The target is the nascent polypeptide-associated complex protein from Thermoplasma volcanium.

Target sequence: MIPGRMNSREMRRLMAQMGIKSTEMDDVKKVIFVGKEKDYVIENAQVTMIEAQGVKTFQVVGDFRETPKKQEGKKEETFPEDDIKLVMDQTGVAREKAIEALKAASGEPAQAILNLTQK

Starting nanobody, numbered sequentially along the chain: EVQLVESGGGVVQPGGSLRLSCAASGFTIGIYFMYWYRQAAGIERELIASIDPGNVTYYVDSVKGRFTISRDNSENTMYLQMNSLRAEDTGLYYCAAELVLFTADDYEILDSYWGQGTLVTVSS

Backbone model:
């Protein structure tokens, strides 16, 4: 048996004394929680921000799903793999150096090879 | 299945200290509003302290500066540290938990749970 809950007058007084303000975030349609090993997505989200004494918390209601982390590894260069391998094979440099040389050579493998073999 | 169990009450002299615990089972306290109420003989139960999911706290004036509410989500337990106790602090102390859903300018209570109380007696 649950005892009587706080009546609505008491609750509104408490909320006022705690400085609680709630705001609907109507322009938020989706929430993504970025985890260490996977992401969690809430589609069709209804988001309420609750602020009290400078602290913000959020209530999110919607369609929950988990998603694997996108295999994003930070790719800083977009050169064809064959060009990277050609530079590596002809010069003996590590992949990172081959990519740097291709970048400096505006994507031209022959120039990258020349740059790495000439000083 | 859902329980709130208070402990830590006892007899203490004026000026003394006690620490109350409110252990929860059957639900996770982190997203609940949590409260301490007290009830002295012949008086209605009164809210004395609360803590919200963001750890924002409230105290009535009669305990402000002397009592500290806190929670440990890993232990699923809320606490009330009571210092500088006075005779008028004597009473039965209850913990309570409510799951509050906020909308634009209103709210809804989805769950409401109460403990059975722990007795605190402050006497010379």
């Amino acid at each position: 048996m649950i005892p009587g809950r706080m009546n609505s007058r008491e609750m509104r007084r408490l909320m006022a004394q705690m400085g609680i303000k709630s705001t609907e975030m109507d322009d938020v349609k989706k929430v993504i929680f970025v985890g260490k090993e996977k992401d969690y997505v809430i589609e069709n989200a209804q988001v309420t921000m609750i602020e009290a004494q400078g602290v913000k918390t959020f209530q999110v209601v919607g369609d929950f799903r988990e998603t694997p982390k996108k295999q994003e590894g930070k790719k800083e260069e977009t050169f064809p793999e064959d060009d990277i391998k050609l530079v590596m094979d002809q010069t003996g440099v590590a992949r990172e150096k081959a990519i740097e040389a291709l970048k400096a050579a505006s994507g031209e493998p022959a120039q990258a090879i020349l740059n790495l073999t000439q000083k | 299945e859902v329980q709130l169990v208070e402990s830590g009450g006892g007899v203490v002299q004026p000026g003394g200290s006690l620490r109350l615990s409110c252990a929860a089972s059957g639900f996770t306290i982190g997203i609940y509003f949590m409260y301490w109420y007290r009830q002295a003989a012949g008086i209605e139960r009164e809210l004395i302290a609360s803590i919200d999911p963001g750890n924002v706290t409230y105290y009535v004036d009669s305990v402000k500066g002397r009592f500290t509410i806190s929670r440990d989500n890993s232990e699923n337990t809320m606490y009330l540290q009571m210092n500088s106790l006075r005779a008028e602090d004597t009473g039965l102390y209850y913990c309570a938990a409510e799951l509050v859903l906020f909308t634009a300018d209103d709210y809804e209570i989805l769950d409401s749970y109460w403990g059975q109380g722990t007795l605190v007696t402050v006497s010379s």

All structures and binding effects described here are computed, and none has been measured.

Round 1 applies D52T/E98G/I109V to the starting nanobody, the first baseline. Binder Asp52 rests on target Met18, Glu98 grazes target Arg5 and Met6, and Ile109 holds target Arg5 through packing and a backbone hydrogen bond. Binding is modelled for this variant, and the result is near parity, so the baseline stays. Thr52 keeps its contact, while Gly98 and Val109 only brush the target. A new hydrogen bond from binder Tyr37 to target Glu10 may compensate.

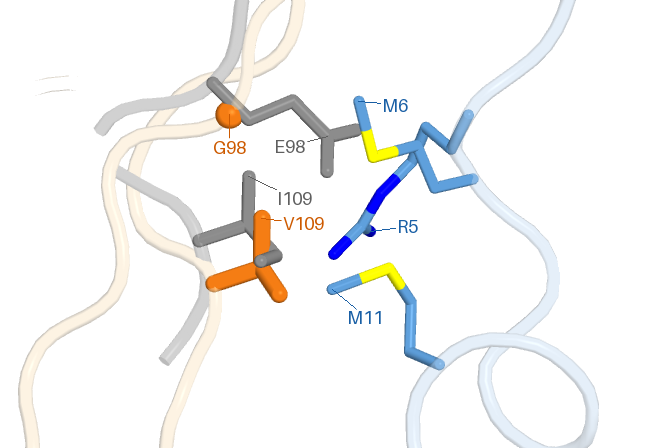
I109V and E98G beside target Arg5, Met6 and Met11, with old side chains gray, new ones orange and target residues blue. The close-ups each come from a single predicted structure, whose polar contacts are dashed; the text goes by what most predictions agree on, which may be fewer bonds.

Round 2 tests E98R, replacing the glutamate that skims target Arg5 and Met6. The binder bearing it is predicted to stick worse than the baseline. Arg98 settles against target Met6, but binder Tyr35 loses that contact, and a positive charge near target Arg5 may be unfavorable.

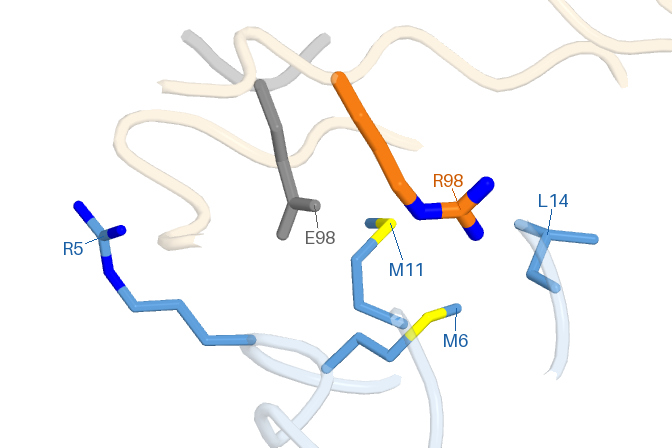
E98R with target Arg5, Met6, Met11 and Leu14.

Round 3 combines G54A/E98G/V100L. Binder Gly54 lies near target Val55 and Thr57, Glu98 makes only glancing contacts, and Val100 touches target Met11 while its backbone bonds to target Gln59. The combination tends to worsen predicted binding. Leu100 exchanges both interactions for contact with target Met15, suggesting a displaced CDR3, although Ala54 may share responsibility.

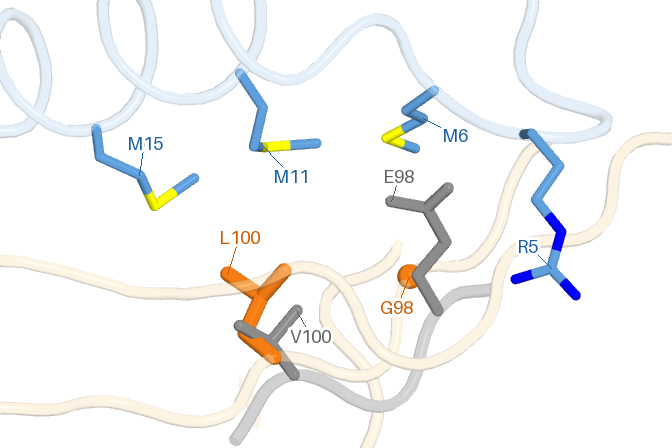
V100L and E98G with target Arg5, Met6, Met11 and Met15.

Round 4 introduces E98G/Y107F. Besides the loosely engaged Glu98, it replaces binder Tyr107, which covers target Met11 and Met15 and hydrogen-bonds to the target's Ser8 backbone. Computed binding comes out about level with the baseline, which is retained. Gly98 has no lasting contact, while Phe107 lies along target Ser8, Met11, Arg12 and Met15, so the hydroxyl appears dispensable.

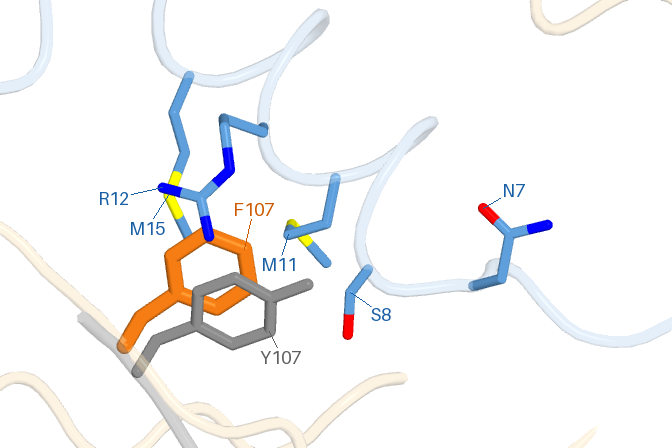
Y107F with target Ser8, Met11, Arg12 and Met15.

Round 5 makes V56A in CDR2, where the valine meets target Met18, Ala52, Gln53 and Val55. This binder is expected to stick better and becomes the baseline. Ala56 retains target Ala52 and Gln53, and the backbone of binder Thr57 gains a hydrogen bond to that glutamine. The smaller side chain probably lets the loop sit closer.

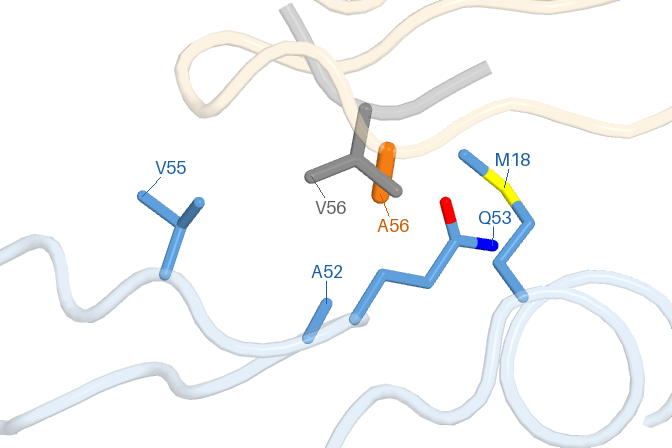
V56A with target Met18, Ala52, Gln53 and Val55.

Round 6 tries D52T/A56V, changing binder Asp52, against target Met18, and Ala56, against target Ala52 and Gln53. The pair tends to weaken modelled binding. Thr52 still touches the methionine, and Val56 recovers its earlier contacts. Undoing the previous substitution is the likely cost, a reminder that more contact need not mean a better fit.

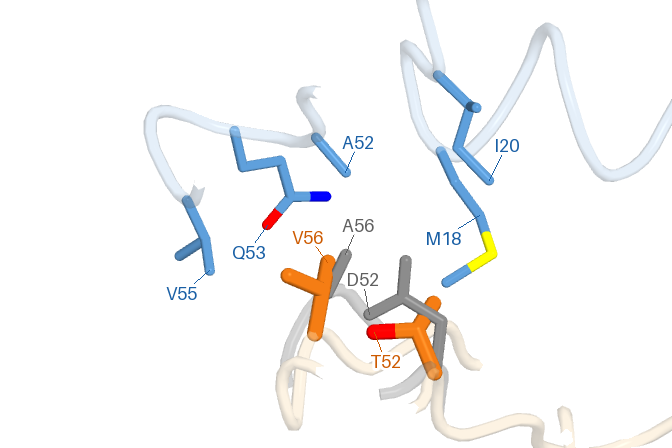
A56V and D52T with target Met18, Ala52, Gln53 and Val55.

Round 7 alters the same two contact points with D52N/A56V. When binding is computed, the result is a loss relative to the baseline. Asn52 stays on target Met18, but binder Thr57 loses its bond to target Gln53. The valine, shared with round 6, is again the probable cause.

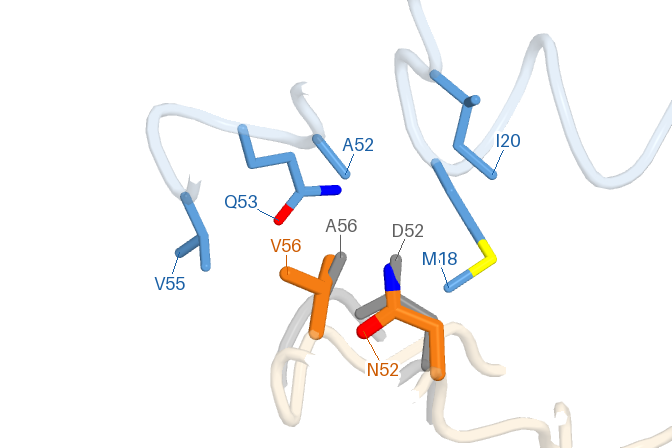
A56V and D52N with target Met18, Ala52, Gln53 and Val55.

Round 8 places F33L in CDR1, whose phenylalanine contacts target Met11, Met18 and Ile20. The variant is predicted to hold the target less well than the baseline. Leu33 only grazes target Met11, apparently lacking the breadth to span this hydrophobic patch.

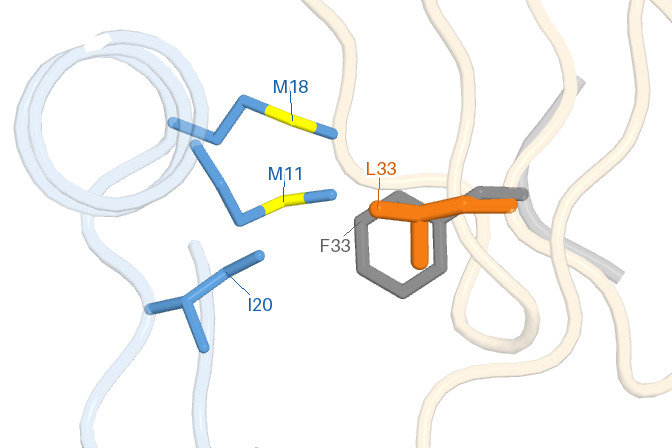
F33L with target Met11, Met18 and Ile20.

Round 9 brings A104G/Y107F to CDR3. The backbone of binder Ala104 bonds to target Ser22 and Glu24, and Tyr107 rests on target Met11, Arg12 and Met15. The pair tends to improve predicted binding and joins the baseline. Gly104 keeps the bond to the serine, and Phe107 adds contact with target Ser8. Glycine's flexibility may help seat the ring, but neither substitution is tested alone.

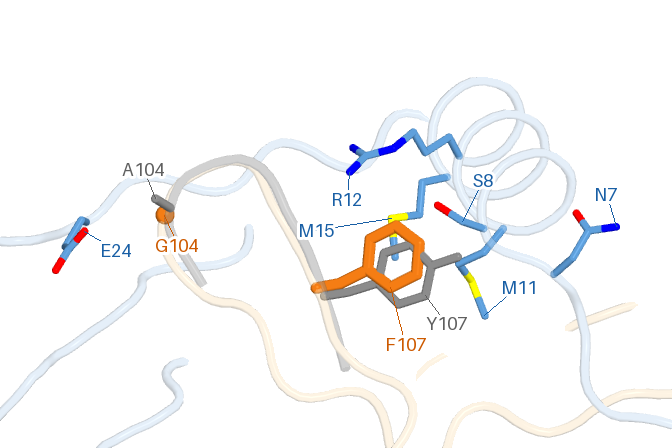
Y107F and A104G with target Ser8, Met11, Arg12, Met15 and Glu24.

Round 10 examines I31N/D52I/T103S. Of the binder residues replaced, only Asp52 has a steady partner, target Met18. Modelling returns near parity, and the baseline stands. Ile52 also reaches target Ile20, Ser103 brushes target Glu24, and Asn31 remains unengaged. Binder Phe33 loses target Met18, perhaps offsetting the added packing.

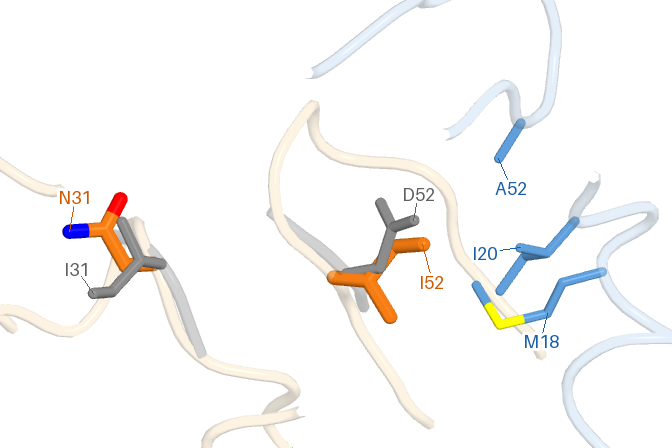
D52I and I31N, shown with target Met18, Ile20 and Ala52.

Round 11 uses I31N/D52I/D105N, repeating two substitutions and replacing binder Asp105, which lightly touches target Arg12 and Ser22. This binder is expected to stick about as well as the baseline and is not adopted. Ile52 again spans target Met18 and Ile20, while Asn105 skims target Arg12, suggesting that the charge at binder position 105 matters little.

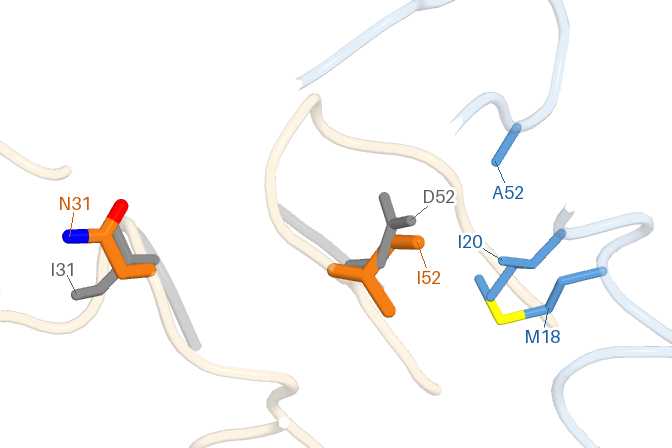
D52I and I31N, shown with target Met18, Ile20 and Ala52.

Round 12 considers N55G/E98D. Binder Asn55 grazes target Gln53, and Glu98 now hydrogen-bonds to the backbone of target Met6. The pair tends to leave computed binding alone, and the baseline is unchanged. Gly55 remains peripheral, and the shorter Asp98 gives up the hydrogen bond, which therefore seems to contribute little.

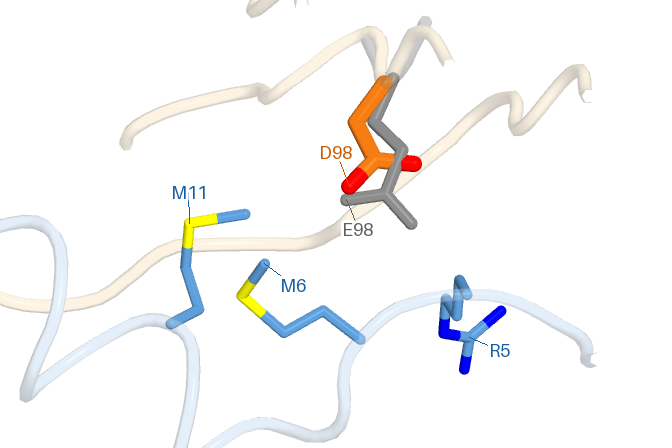
E98D with target Arg5, Met6 and Met11.

Round 13 makes F107D, replacing the ring that lies along target Ser8, Met11, Arg12 and Met15. The binding prediction shows a large loss relative to the baseline. Asp107 retains only target Met15. A short, charged side chain probably leaves the helix's methionines poorly covered and is costly to remove from water.

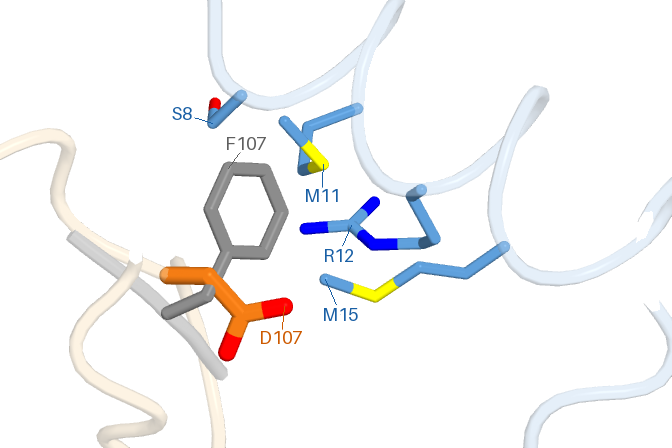
F107D with target Ser8, Met11, Arg12 and Met15.

Round 14 combines F33M/V100S/F107I. Binder Phe33 sits on target Met18 and Ile20, the Val100 backbone bonds to target Gln59, and Phe107 covers the target helix. The resulting binder is predicted to stick far worse than the baseline. No reliable bound arrangement emerges, so contacts cannot explain the result, though removing two aromatic rings together is a plausible cause.

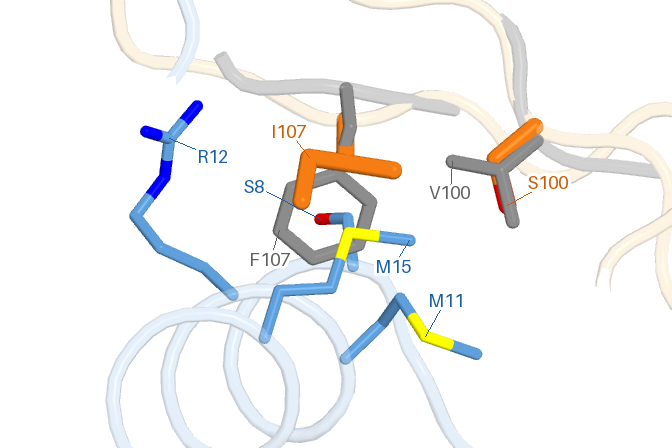
F107I and V100S with target Ser8, Met11, Arg12 and Met15.

Round 15 tests F33Y/F102I. Binder Phe33 contacts target Met18 and Ile20, while Phe102 nestles among target Met15, Ile20, Ser22, Thr48, Ile50 and Gln59. These substitutions tend to worsen modelled binding. Tyr33 keeps only target Ile20. Ile102 preserves the backbone bond to target Gln59 but packs against just Met15 and Ile50. An underfilled pocket is a likely reason, although the new hydroxyl may also cost something.

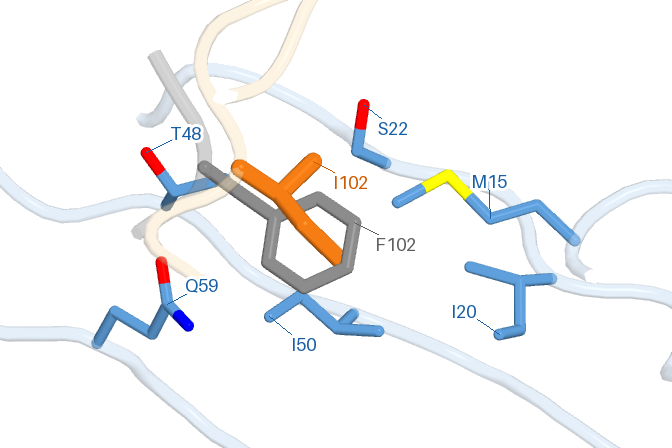
F102I with target Met15, Ile20, Ser22, Thr48, Ile50 and Gln59.

Round 16 isolates G54A, at the glycine lying close to target Val55 and Thr57. Computed binding falls below the baseline. Ala54 presses on target Val55, while binder Ala56 loses target Ala52 and binder Thr57 loses its bond to target Gln53. The added methyl group seems to push CDR2 out of its close fit.

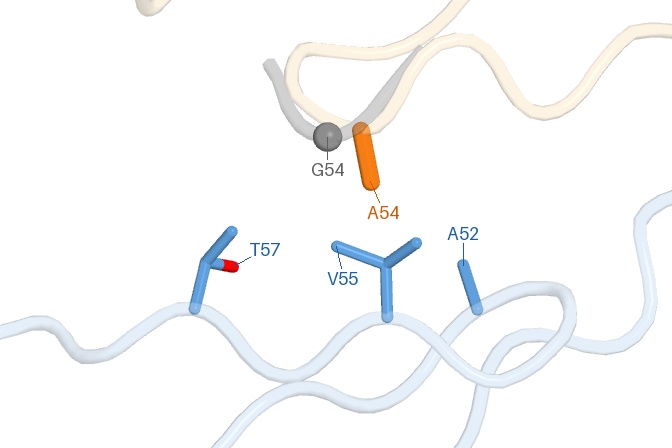
G54A with target Ala52, Val55 and Thr57.

Round 17 assembles D52I/E98D/D105N. Binder Asp52 touches target Met18, Glu98 bonds to the target's Met6 backbone, and Asp105 skims target Arg12 and Ser22. The binder bearing all three is expected to stick slightly better and becomes the baseline. Ile52 bridges target Met18 and Ile20, while Asp98 and Asn105 make only faint contacts. Hydrophobic packing may help, but each substitution has appeared in a neutral round, so none can take the credit.

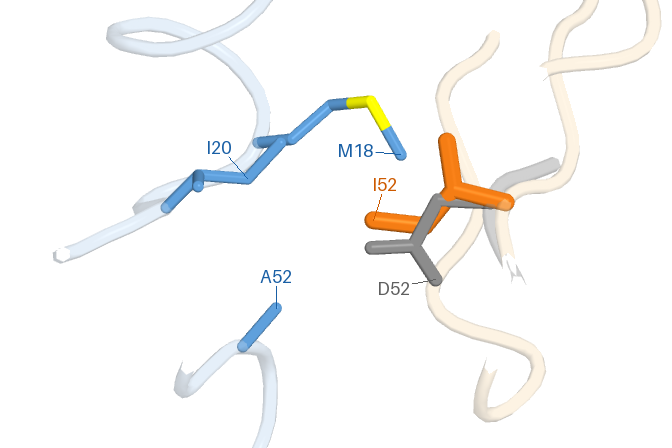
D52I with target Met18, Ile20 and Ala52.

Round 18 introduces G104H/N105W/D106Y. The backbone of binder Gly104 now bonds to target Glu24, Asn105 brushes target Arg12, and Asp106 forms a salt bridge with that arginine. The set tends to leave predicted binding about where it is and is not carried forward. His104 keeps the backbone bond, Trp105 grazes target Ser22, and Tyr106 finds no steady partner. The lost salt bridge may be dispensable, or offset by a new one from binder Arg45 to target Glu10.

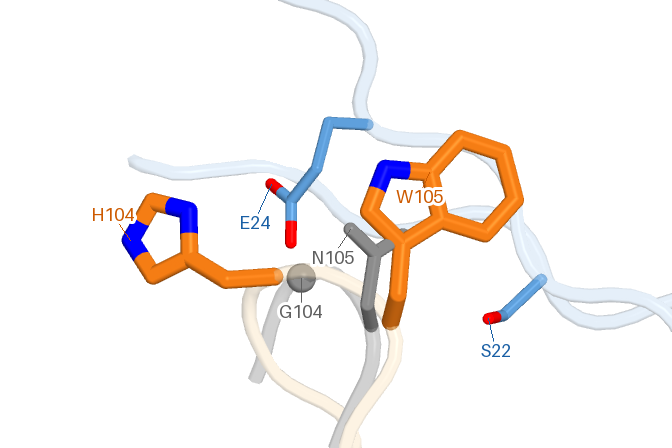
G104H and N105W with target Ser22 and Glu24.

Round 19 applies F102M/F107E. Binder Phe102 fills the pocket around target Met15, Ile20 and Ile50, and Phe107 covers the target helix from Ser8 to Met15. Binding is modelled, and the result is a loss relative to the baseline. Met102 packs only against target Met15 and Ile50, while Glu107 keeps target Met11 and Met15 and forms a salt bridge with target Arg12. That charge pairing apparently cannot make up for the two lost rings.

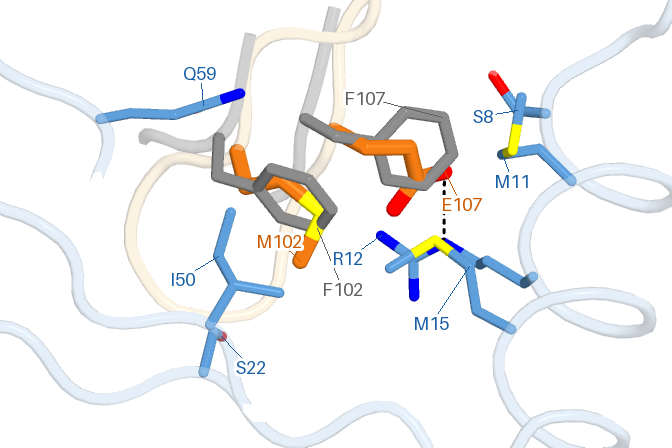
F102M and F107E with target Met11, Arg12, Met15, Ile50 and Gln59.

The best design overall comes from round 17. It carries D52I/V56A/E98D/A104G/D105N/Y107F and is predicted to bind far better than the starting nanobody.

Final sequence: EVQLVESGGGVVQPGGSLRLSCAASGFTIGIYFMYWYRQAAGIERELIASIIPGNATYYVDSVKGRFTISRDNSENTMYLQMNSLRAEDTGLYYCAADLVLFTGNDFEILDSYWGQGTLVTVSS

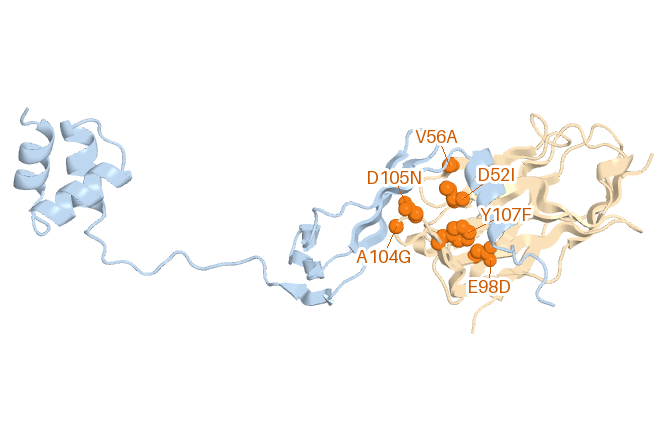
The final complex, with the target pale blue, the binder pale orange and side chains that differ from the start as orange spheres.

The predictions favor a binder that covers the target's methionine-rich helix and the adjoining hydrophobic surface with aromatic rings. Binder Phe107 lies along target Ser8, Met11, Arg12 and Met15, Phe102 fills the space between helix and strands, and Phe33 meets target Met11, Met15 and Ile20. Binder Tyr35 and Tyr58, never varied, add packing around target Leu14.

In CDR2 the models prefer small residues, Gly54 and Ala56, which appear to let the backbone bond to target Gln53, and they accept isoleucine at position 52. CDR3 makes backbone bonds to target Gln59 and Glu24, while binder positions 31, 55 and 103 to 106 tolerate the combinations tried. The predictions argue against arginine at binder position 98, extra bulk at 54 or 56, and trading the rings at 33, 102 and 107 for aliphatic side chains or, at 107, an acidic one.